# Minibinder substitutions against shikimate kinase

The target is shikimate kinase from Spirochaetota.

Target sequence: MNCIILIGYRGVGKSTIAKAVAAKLECKQISLDTLLSEKIGNLQAFIKENGWEKFREEESELIEHLAYSNTVIDCGGGVVESEKNMNYLSALGTIFYLRASSQVIKERLITTNPRLSLSGTTVFNEIDEVLARRDPLYRKYADYVIDTTILSPDDSCEKIMSLYL

Starting binder sequence: MSLSEEERKKLRELARKLLELRISGKGAEEAEEIEEELKKYMSQEIWNVFELVLEIFMDGAGREGLFEDFEEALDEILEEIEKEEEEEQ

Modelled complex:
Amino acid sequence: MNCIILIGYRGVGKSTIAKAVAAKLECKQISLDTLLSEKIGNLQAFIKENGWEKFREEESELIEHLAYSNTVIDCGGGVVESEKNMNYLSALGTIFYLRASSQVIKERLITTNPRLSLSGTTVFNEIDEVLARRDPLYRKYADYVIDTTILSPDDSCEKIMSLYL
Amino acid sequence: MSLSEEERKKLRELARKLLELRISGKGAEEAEEIEEELKKYMSQEIWNVFELVLEIFMDGAGREGLFEDFEEALDEILEEIEKEEEEEQ
């Protein structure tokens, strides 16, 4: 029960903050998707050969049997949609929801992918819809909420450290 | 230089099917074939935008009107392809 688990939608800076926290604690940083790929190989190939149901079983089994301690775990944005997996992660450590406003997320995505705006307004409306649905789920499972709309990556890292220790 | 009406219809059908396959997690081989076909019509820069848009809409699985909205986003991307071809002439 001493892992730091980061959840949040795309564009909140989760990976950057995960690396910064791990550096300050002088501990490992692990991506959940990377762990899964290391266990079962190329994810698309696995699903093609074994089917989606088997893939979900492997994903849940991996998460259920994670035995890391003193580790920062970066989770995919959609992990929150599985109550079973979130219960396992909650048993492993402290869950931090890294949030940002819809506007900040859109701005960050455009900064990284400047031509995204050429795909029209429907993509940005979809971001609003997904975040509206997922924000309550992130808050449901999180022990703490870190508002990256207001906090810089460094300030977010310091706040996580303060709350964790 | 613009895409023919038949090509636009084909691309919309392929893109919709790709989103369907990605959401269901089924038909990875078919999904790969569709990606290869779509890439024939897109620069790497446009493909990177399409792929991000695809991921965003995958997150919306289950929402009513999702596929229609995705097709609208694709239509905007296709217009950009046509504008780039016109400017190069």

None of these binders has been made or tested, so every structure and binding effect described is a prediction.

## Round 1: Ala28Ile, Arg63Leu, Glu76Thr

What happens when the starting binder takes Ala28Ile, Arg63Leu and Glu76Thr?

The set is predicted to be severely damaging, and the starting design remains the parent sequence, the best so far. In it, binder Ala28 rests on target Lys48, Glu76 lies against target Ser119 and Gly120, and loop residue Arg63 forms a salt bridge with target Glu126. Leucine cannot make that bridge, which may matter, but the variant has no reliable pose to inspect.

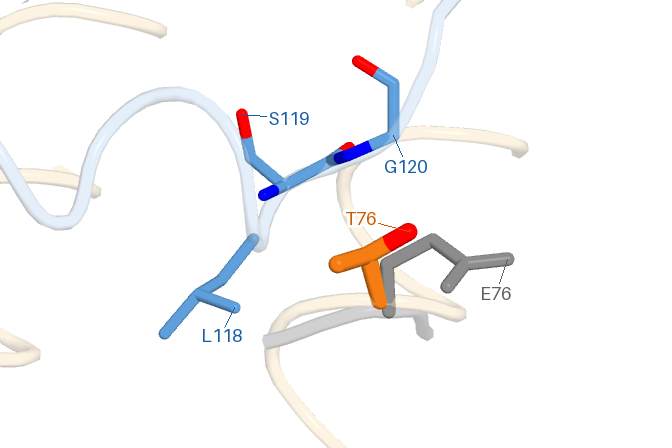
Glu76Thr overlaid on the parent's pose near target Leu118, Ser119 and Gly120, with the old side chain gray, the new one orange and target residues blue. The close-ups each come from a single predicted structure, whose polar contacts are dashed; the description keeps to bonds found in a majority of the models.

## Round 2: Phe57Met, Leu66Phe, Glu84Lys

How does the binder fare with Phe57Met, Leu66Phe and Glu84Lys?

They are expected to hurt badly, and no dependable pose emerges. In the parent sequence, Phe57 on helix 3 covers target Thr122, Val123 and Glu126, and Leu66 also meets that glutamate. Exchanging their shapes could spoil the fit, while Lys84 turns a salt bridge with target Arg115 into a possible repulsion.

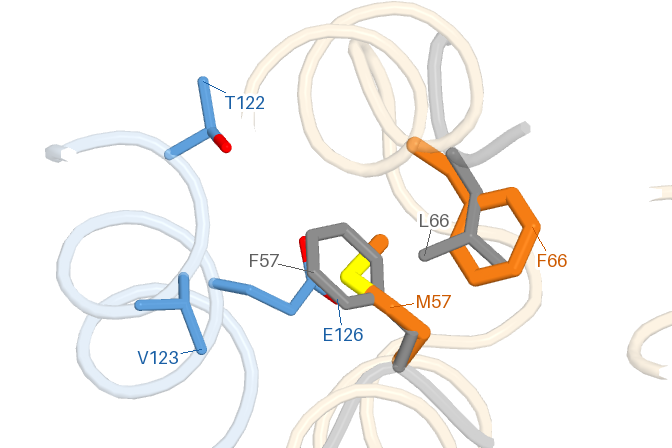
Phe57Met and Leu66Phe overlaid on the parent's pose, with target Thr122, Val123 and Glu126.

## Round 3: Leu52Tyr, Phe57Thr, Asp59Arg

What follows from Leu52Tyr, Phe57Thr and Asp59Arg, all on helix 3?

The result is computed to be highly unfavorable. Binder Asp59 normally pairs with target Arg10 and Arg134, so arginine would bring positive charge to a positive site. Threonine offers far less surface than Phe57, and tyrosine may crowd the place where Leu52 meets target Asn113 and Leu116. With the pose uncertain, these remain inferences.

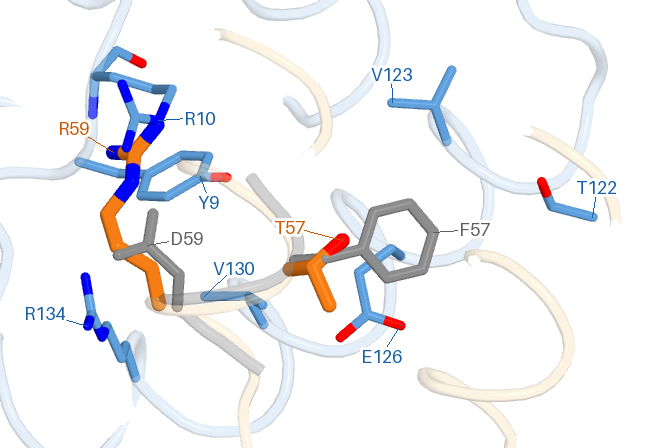
Asp59Arg and Phe57Thr overlaid on the parent's pose, with target Arg10, Val123, Glu126 and Arg134.

## Round 4: Glu55Ile, Glu72Met, Glu76Ile

What is the effect of replacing three glutamates through Glu55Ile, Glu72Met and Glu76Ile?

The combination is predicted to be damaging. Binder Ile55 cannot keep the salt bridge to target Arg10, Met72 only grazes target Thr122, and Ile76 retains target Ser119 but leaves Gly120. Binder Asp69 also loses its hydrogen bond to the backbone of target Thr122. Greasier side chains seem to gain little on these polar surfaces.

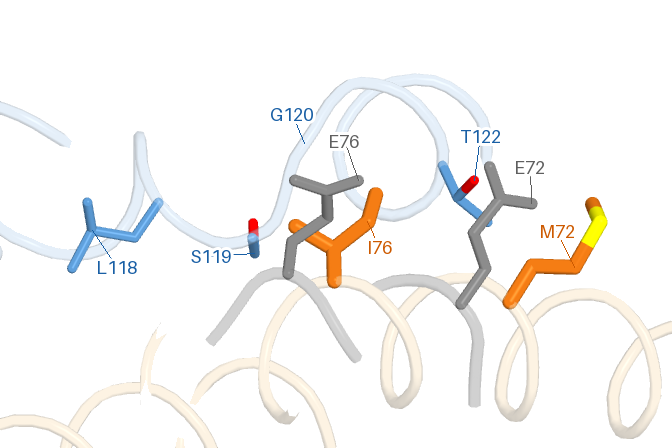
Glu76Ile and Glu72Met beside target Ser119, Gly120 and Thr122.

## Round 5: Glu55Ser, Asp59Trp, Asp69Asn

Where do Glu55Ser, Asp59Trp and Asp69Asn leave the design?

They are expected to hurt. Binder Ser55 hydrogen-bonds to target Arg10, and Trp59 spreads over target Tyr9, Arg10, Gly77, Val130 and Arg134, but the salt bridges from both positions disappear. Asn69 gives up the backbone hydrogen bond to target Thr122. Broader packing apparently fails to repay the lost charge pairing.

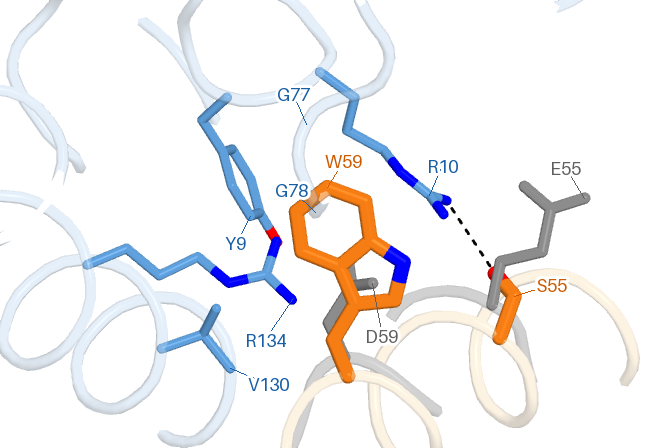
Asp59Trp and Glu55Ser with target Tyr9, Arg10, Val130 and Arg134.

## Round 6: Ser24Glu, Ala73Ile, Glu76Leu

How do Ser24Glu, Ala73Ile and Glu76Leu affect the complex?

A strongly unfavorable effect is computed, with no trustworthy placement of the binder. In the parent sequence, Ser24 just brushes target Trp52, and Ala73 sits at the edge of target Ser119 and Thr122. Enlarging either could cause crowding, and Leu76 removes a polar group beside target Ser119 and Gly120. The three effects cannot be separated.

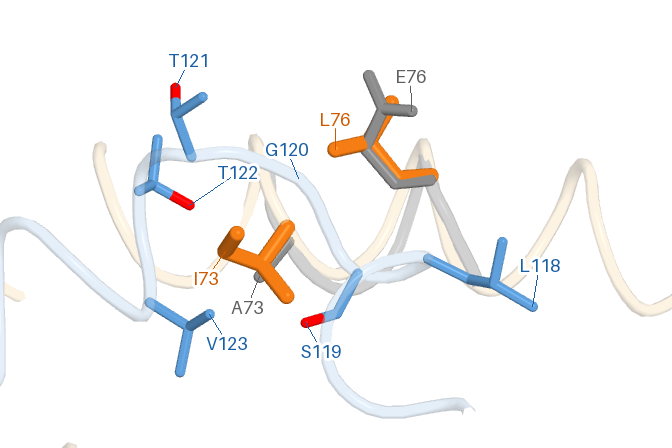
Glu76Leu and Ala73Ile overlaid on the parent's pose near target Ser119, Gly120 and Thr122.

## Round 7: Ile56His, Phe57Tyr, Ile77Gln

What do Ile56His, Phe57Tyr and Ile77Gln do?

They are predicted to be very damaging, leaving the binding mode unresolved. Binder Ile56 and Phe57 ordinarily form a nonpolar patch against target Val123 and its neighbors, while Ile77 leans on target Ser119. Each substitution adds polar atoms, which can be costly to bury without hydrogen-bond partners.

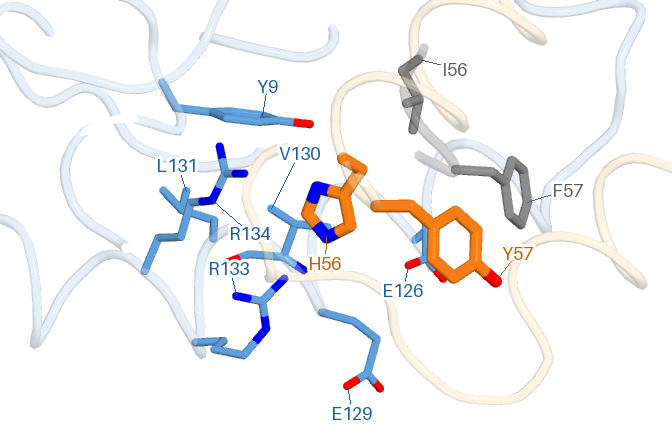
Ile56His and Phe57Tyr overlaid on the parent's pose, with target Glu126, Val130 and Arg134.

## Round 8: Arg63Glu, Asp69Lys, Glu76Arg

What comes of the charge reversals Arg63Glu, Asp69Lys and Glu76Arg?

Together they are expected to hurt greatly, and the model finds no convincing pose. Binder Glu63 would face target Glu126 and Glu129 with like charge, and Arg76 changes both size and charge beside target Gly120. Lys69 might relieve the repulsion between binder Asp69 and target Glu126, but any such benefit is hidden.

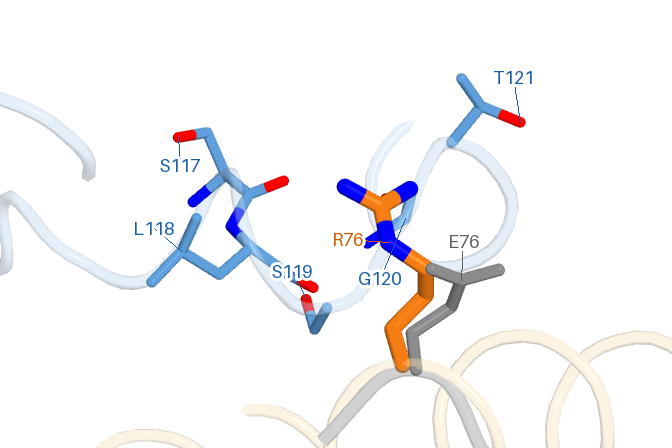
Glu76Arg overlaid on the parent's pose near target Leu118, Ser119 and Gly120.

## Round 9: Asn48Asp, Glu55Asp, Ala73Val

How does the design respond to Asn48Asp, Glu55Asp and Ala73Val?

These are predicted to be tolerated, with no clear gain, so the parent sequence stays. Binder position 48 makes no lasting contact in either form. The shorter Asp55 loses the salt bridge to target Arg10, while Val73 settles against target Ser119, Thr122 and Val123. Elsewhere, binder Met58 reaches target Trp52 as Glu72 leaves target Thr122, so gains and losses may cancel.

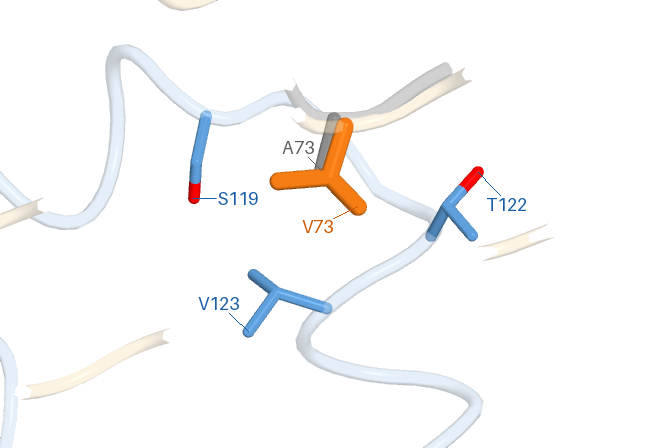
Ala73Val with target Ser119, Thr122 and Val123.

## Round 10: Glu29Asp, Ile56Leu, Glu72Arg

What changes with Glu29Asp, Ile56Leu and Glu72Arg?

The set is computed to be neutral and is not kept. Binder Asp29 falls away from target Lys48, and Arg72 hardly reaches target Thr122. Leu56 holds on to target Val123 while trading Glu126 and Ile127 for Arg10 and Leu116, which suggests that this site accepts another aliphatic shape.

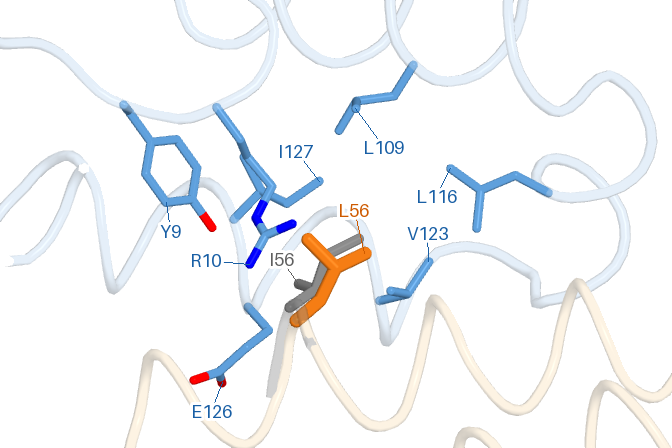
Ile56Leu among target Arg10, Leu116, Val123 and Ile127.

## Round 11: Leu52Phe, Asp59Asn, Arg63Tyr

What is the outcome of Leu52Phe, Asp59Asn and Arg63Tyr?

A heavily damaging effect is predicted, without a credible pose. Binder Asn59 keeps aspartate's shape but lacks the charge that pairs with target Arg10 and Arg134, and Tyr63 cannot form a salt bridge with target Glu126. Phe52 may also be too bulky against target Leu116.

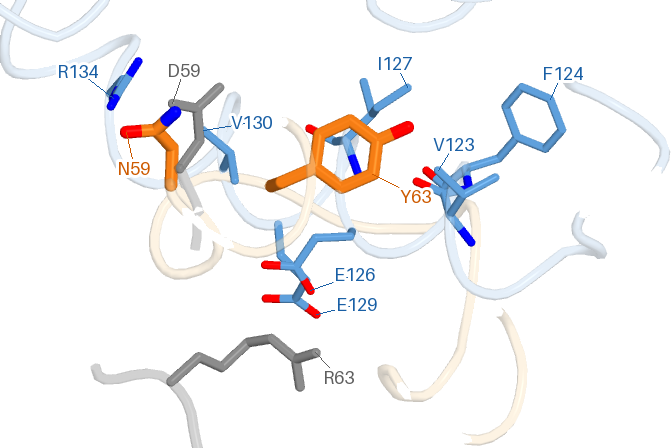
Asp59Asn and Arg63Tyr overlaid on the parent's pose, with target Glu126, Glu129 and Arg134.

## Round 12: Ser24Val, Glu55Asp, Asp69Gly

How does the binder fare with Ser24Val, Glu55Asp and Asp69Gly?

The trio is predicted to be advantageous and becomes the parent sequence. Binder Val24 only skims target Asn50 and Gly51, and Asp55 gives up the salt bridge to target Arg10. Gly69 loses the backbone hydrogen bond to target Thr122 but removes a negative charge near target Glu126, a possible source of the gain. Binder Arg22 and Met58 now rest on target Lys48 and Trp52, respectively. Similar shifts appear in round 10 without benefit, so the contacts explain the result only partly.

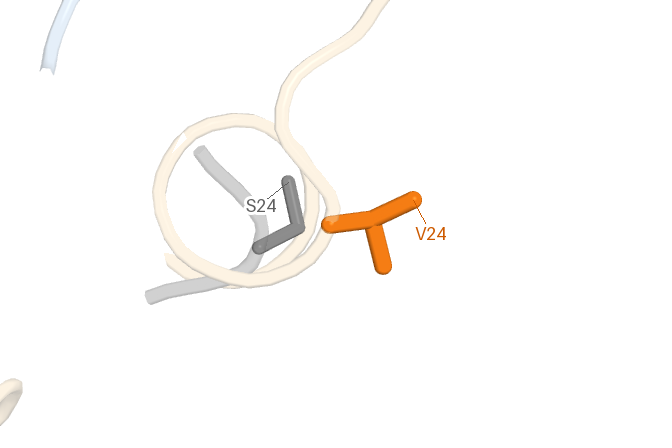
Ser24Val, with no target residue near enough to be drawn.

## Round 13: Ala28Leu, Glu76Pro, Ile77Gln

What follows from Ala28Leu, Glu76Pro and Ile77Gln?

They are computed to be highly unfavorable. In the current parent sequence, Glu76 hydrogen-bonds to target Thr122 and to the backbone of target Thr121 and Thr122. Pro76 merely rests on target Leu118 and Ser119, and proline may also distort helix 4. Binder Gln77 gains a hydrogen bond to target Ser119 and Leu28 shifts from target Glu49 to Lys48, apparently too little to compensate.

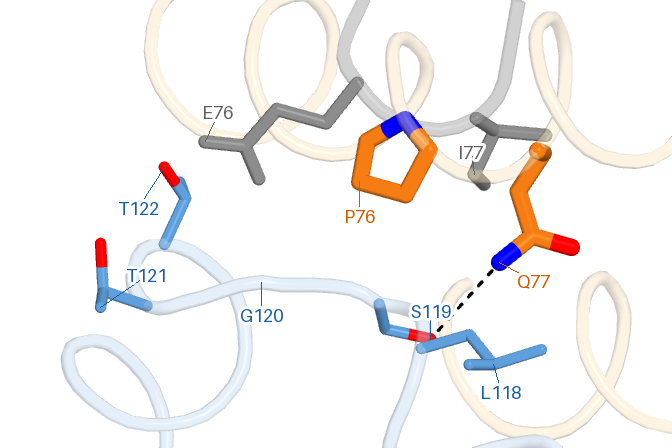
Glu76Pro and Ile77Gln with target Leu118, Ser119, Thr121 and Thr122.

## Round 14: Met58Leu, Asp59Glu, Ile77Met

What do Met58Leu, Asp59Glu and Ile77Met bring?

They are predicted to be tolerated, and the parent sequence is unchanged. Binder Leu58 preserves the contact with target Trp52, while Met77 loosens from target Ser119. Glu59 forms salt bridges with target Arg10 and Arg134 but loses aspartate's hydrogen bonds to target Tyr9 and the backbone of Arg133 and Arg134, seemingly an even trade.

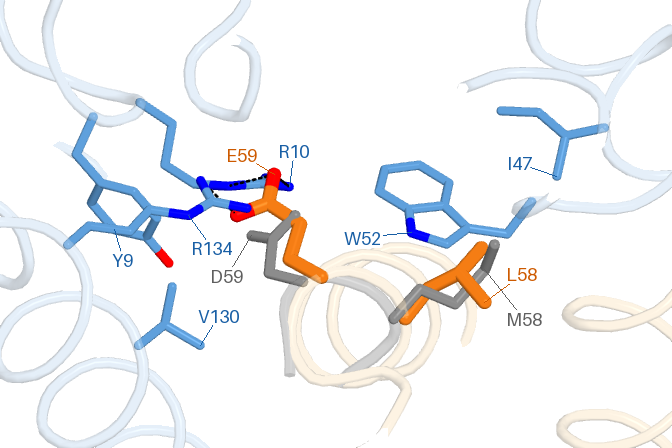
Asp59Glu and Met58Leu with target Tyr9, Arg10, Trp52 and Arg134.

## Round 15: Asp59Glu, Gly60Asn, Gly69Ser

How does the design respond to Asp59Glu, Gly60Asn and Gly69Ser?

These are expected to help, and all are kept. Binder Glu59 retains the links to target Tyr9, Arg10 and the Arg133 backbone, while Ser69 makes only glancing contact. Where Gly60 offered no side chain, Asn60 hydrogen-bonds to target Glu126 and Arg133 and lies against target Val130. An amide both donates and accepts hydrogen bonds, which suits these oppositely charged partners. It is a plausible source of the gain, though no variant isolates it.

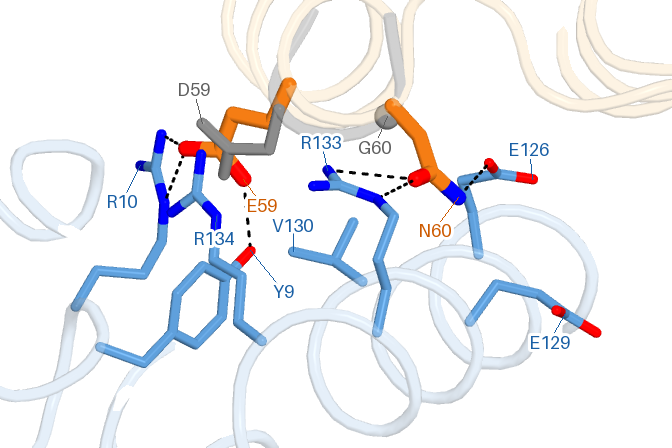
Asp59Glu and Gly60Asn with target Tyr9, Arg10, Glu126, Val130 and Arg133.

## What the target wants from a binder

The best design comes from round 15 and carries Ser24Val, Glu55Asp, Asp59Glu, Gly60Asn and Asp69Ser. Its interface is modelled with confidence, and it is predicted to be far more favorable than the start.

Final binder sequence: MSLSEEERKKLRELARKLLELRIVGKGAEEAEEIEEELKKYMSQEIWNVFELVLDIFMENAGREGLFESFEEALDEILEEIEKEEEEEQ

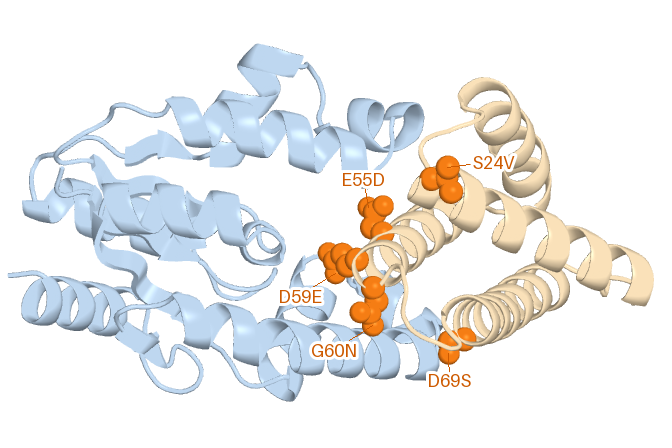
The final complex, with the target pale blue, the binder pale orange and side chains that differ from the start shown as orange spheres.

Because substitutions always come in groups, the preferences at single positions are inferred. The predictions favor a nonpolar face on helix 3, with binder Val49, Leu52, Val53, Ile56 and Phe57 against the surface around target Leu116, Val123 and Ile127. Leucine appears acceptable at binder position 56, and methionine or leucine at 58 meets target Trp52.

Around that face, they favor matched polar groups on the binder: aspartate or glutamate at 59 for target Arg10, asparagine at 60 between target Glu126 and Arg133, arginine at 63 for target Glu126, and glutamate at 76 for target Thr122. Binder position 55 does best when acidic, even without its salt bridge, and position 69 when small and uncharged.

The predictions argue against aromatic rings at binder position 52, larger aliphatic side chains at 28, glutamine at 77, loss of the negative charge at 59, and replacement of Phe57, Arg63 or Glu76. Every variant with one of these changes is computed to be unfavorable.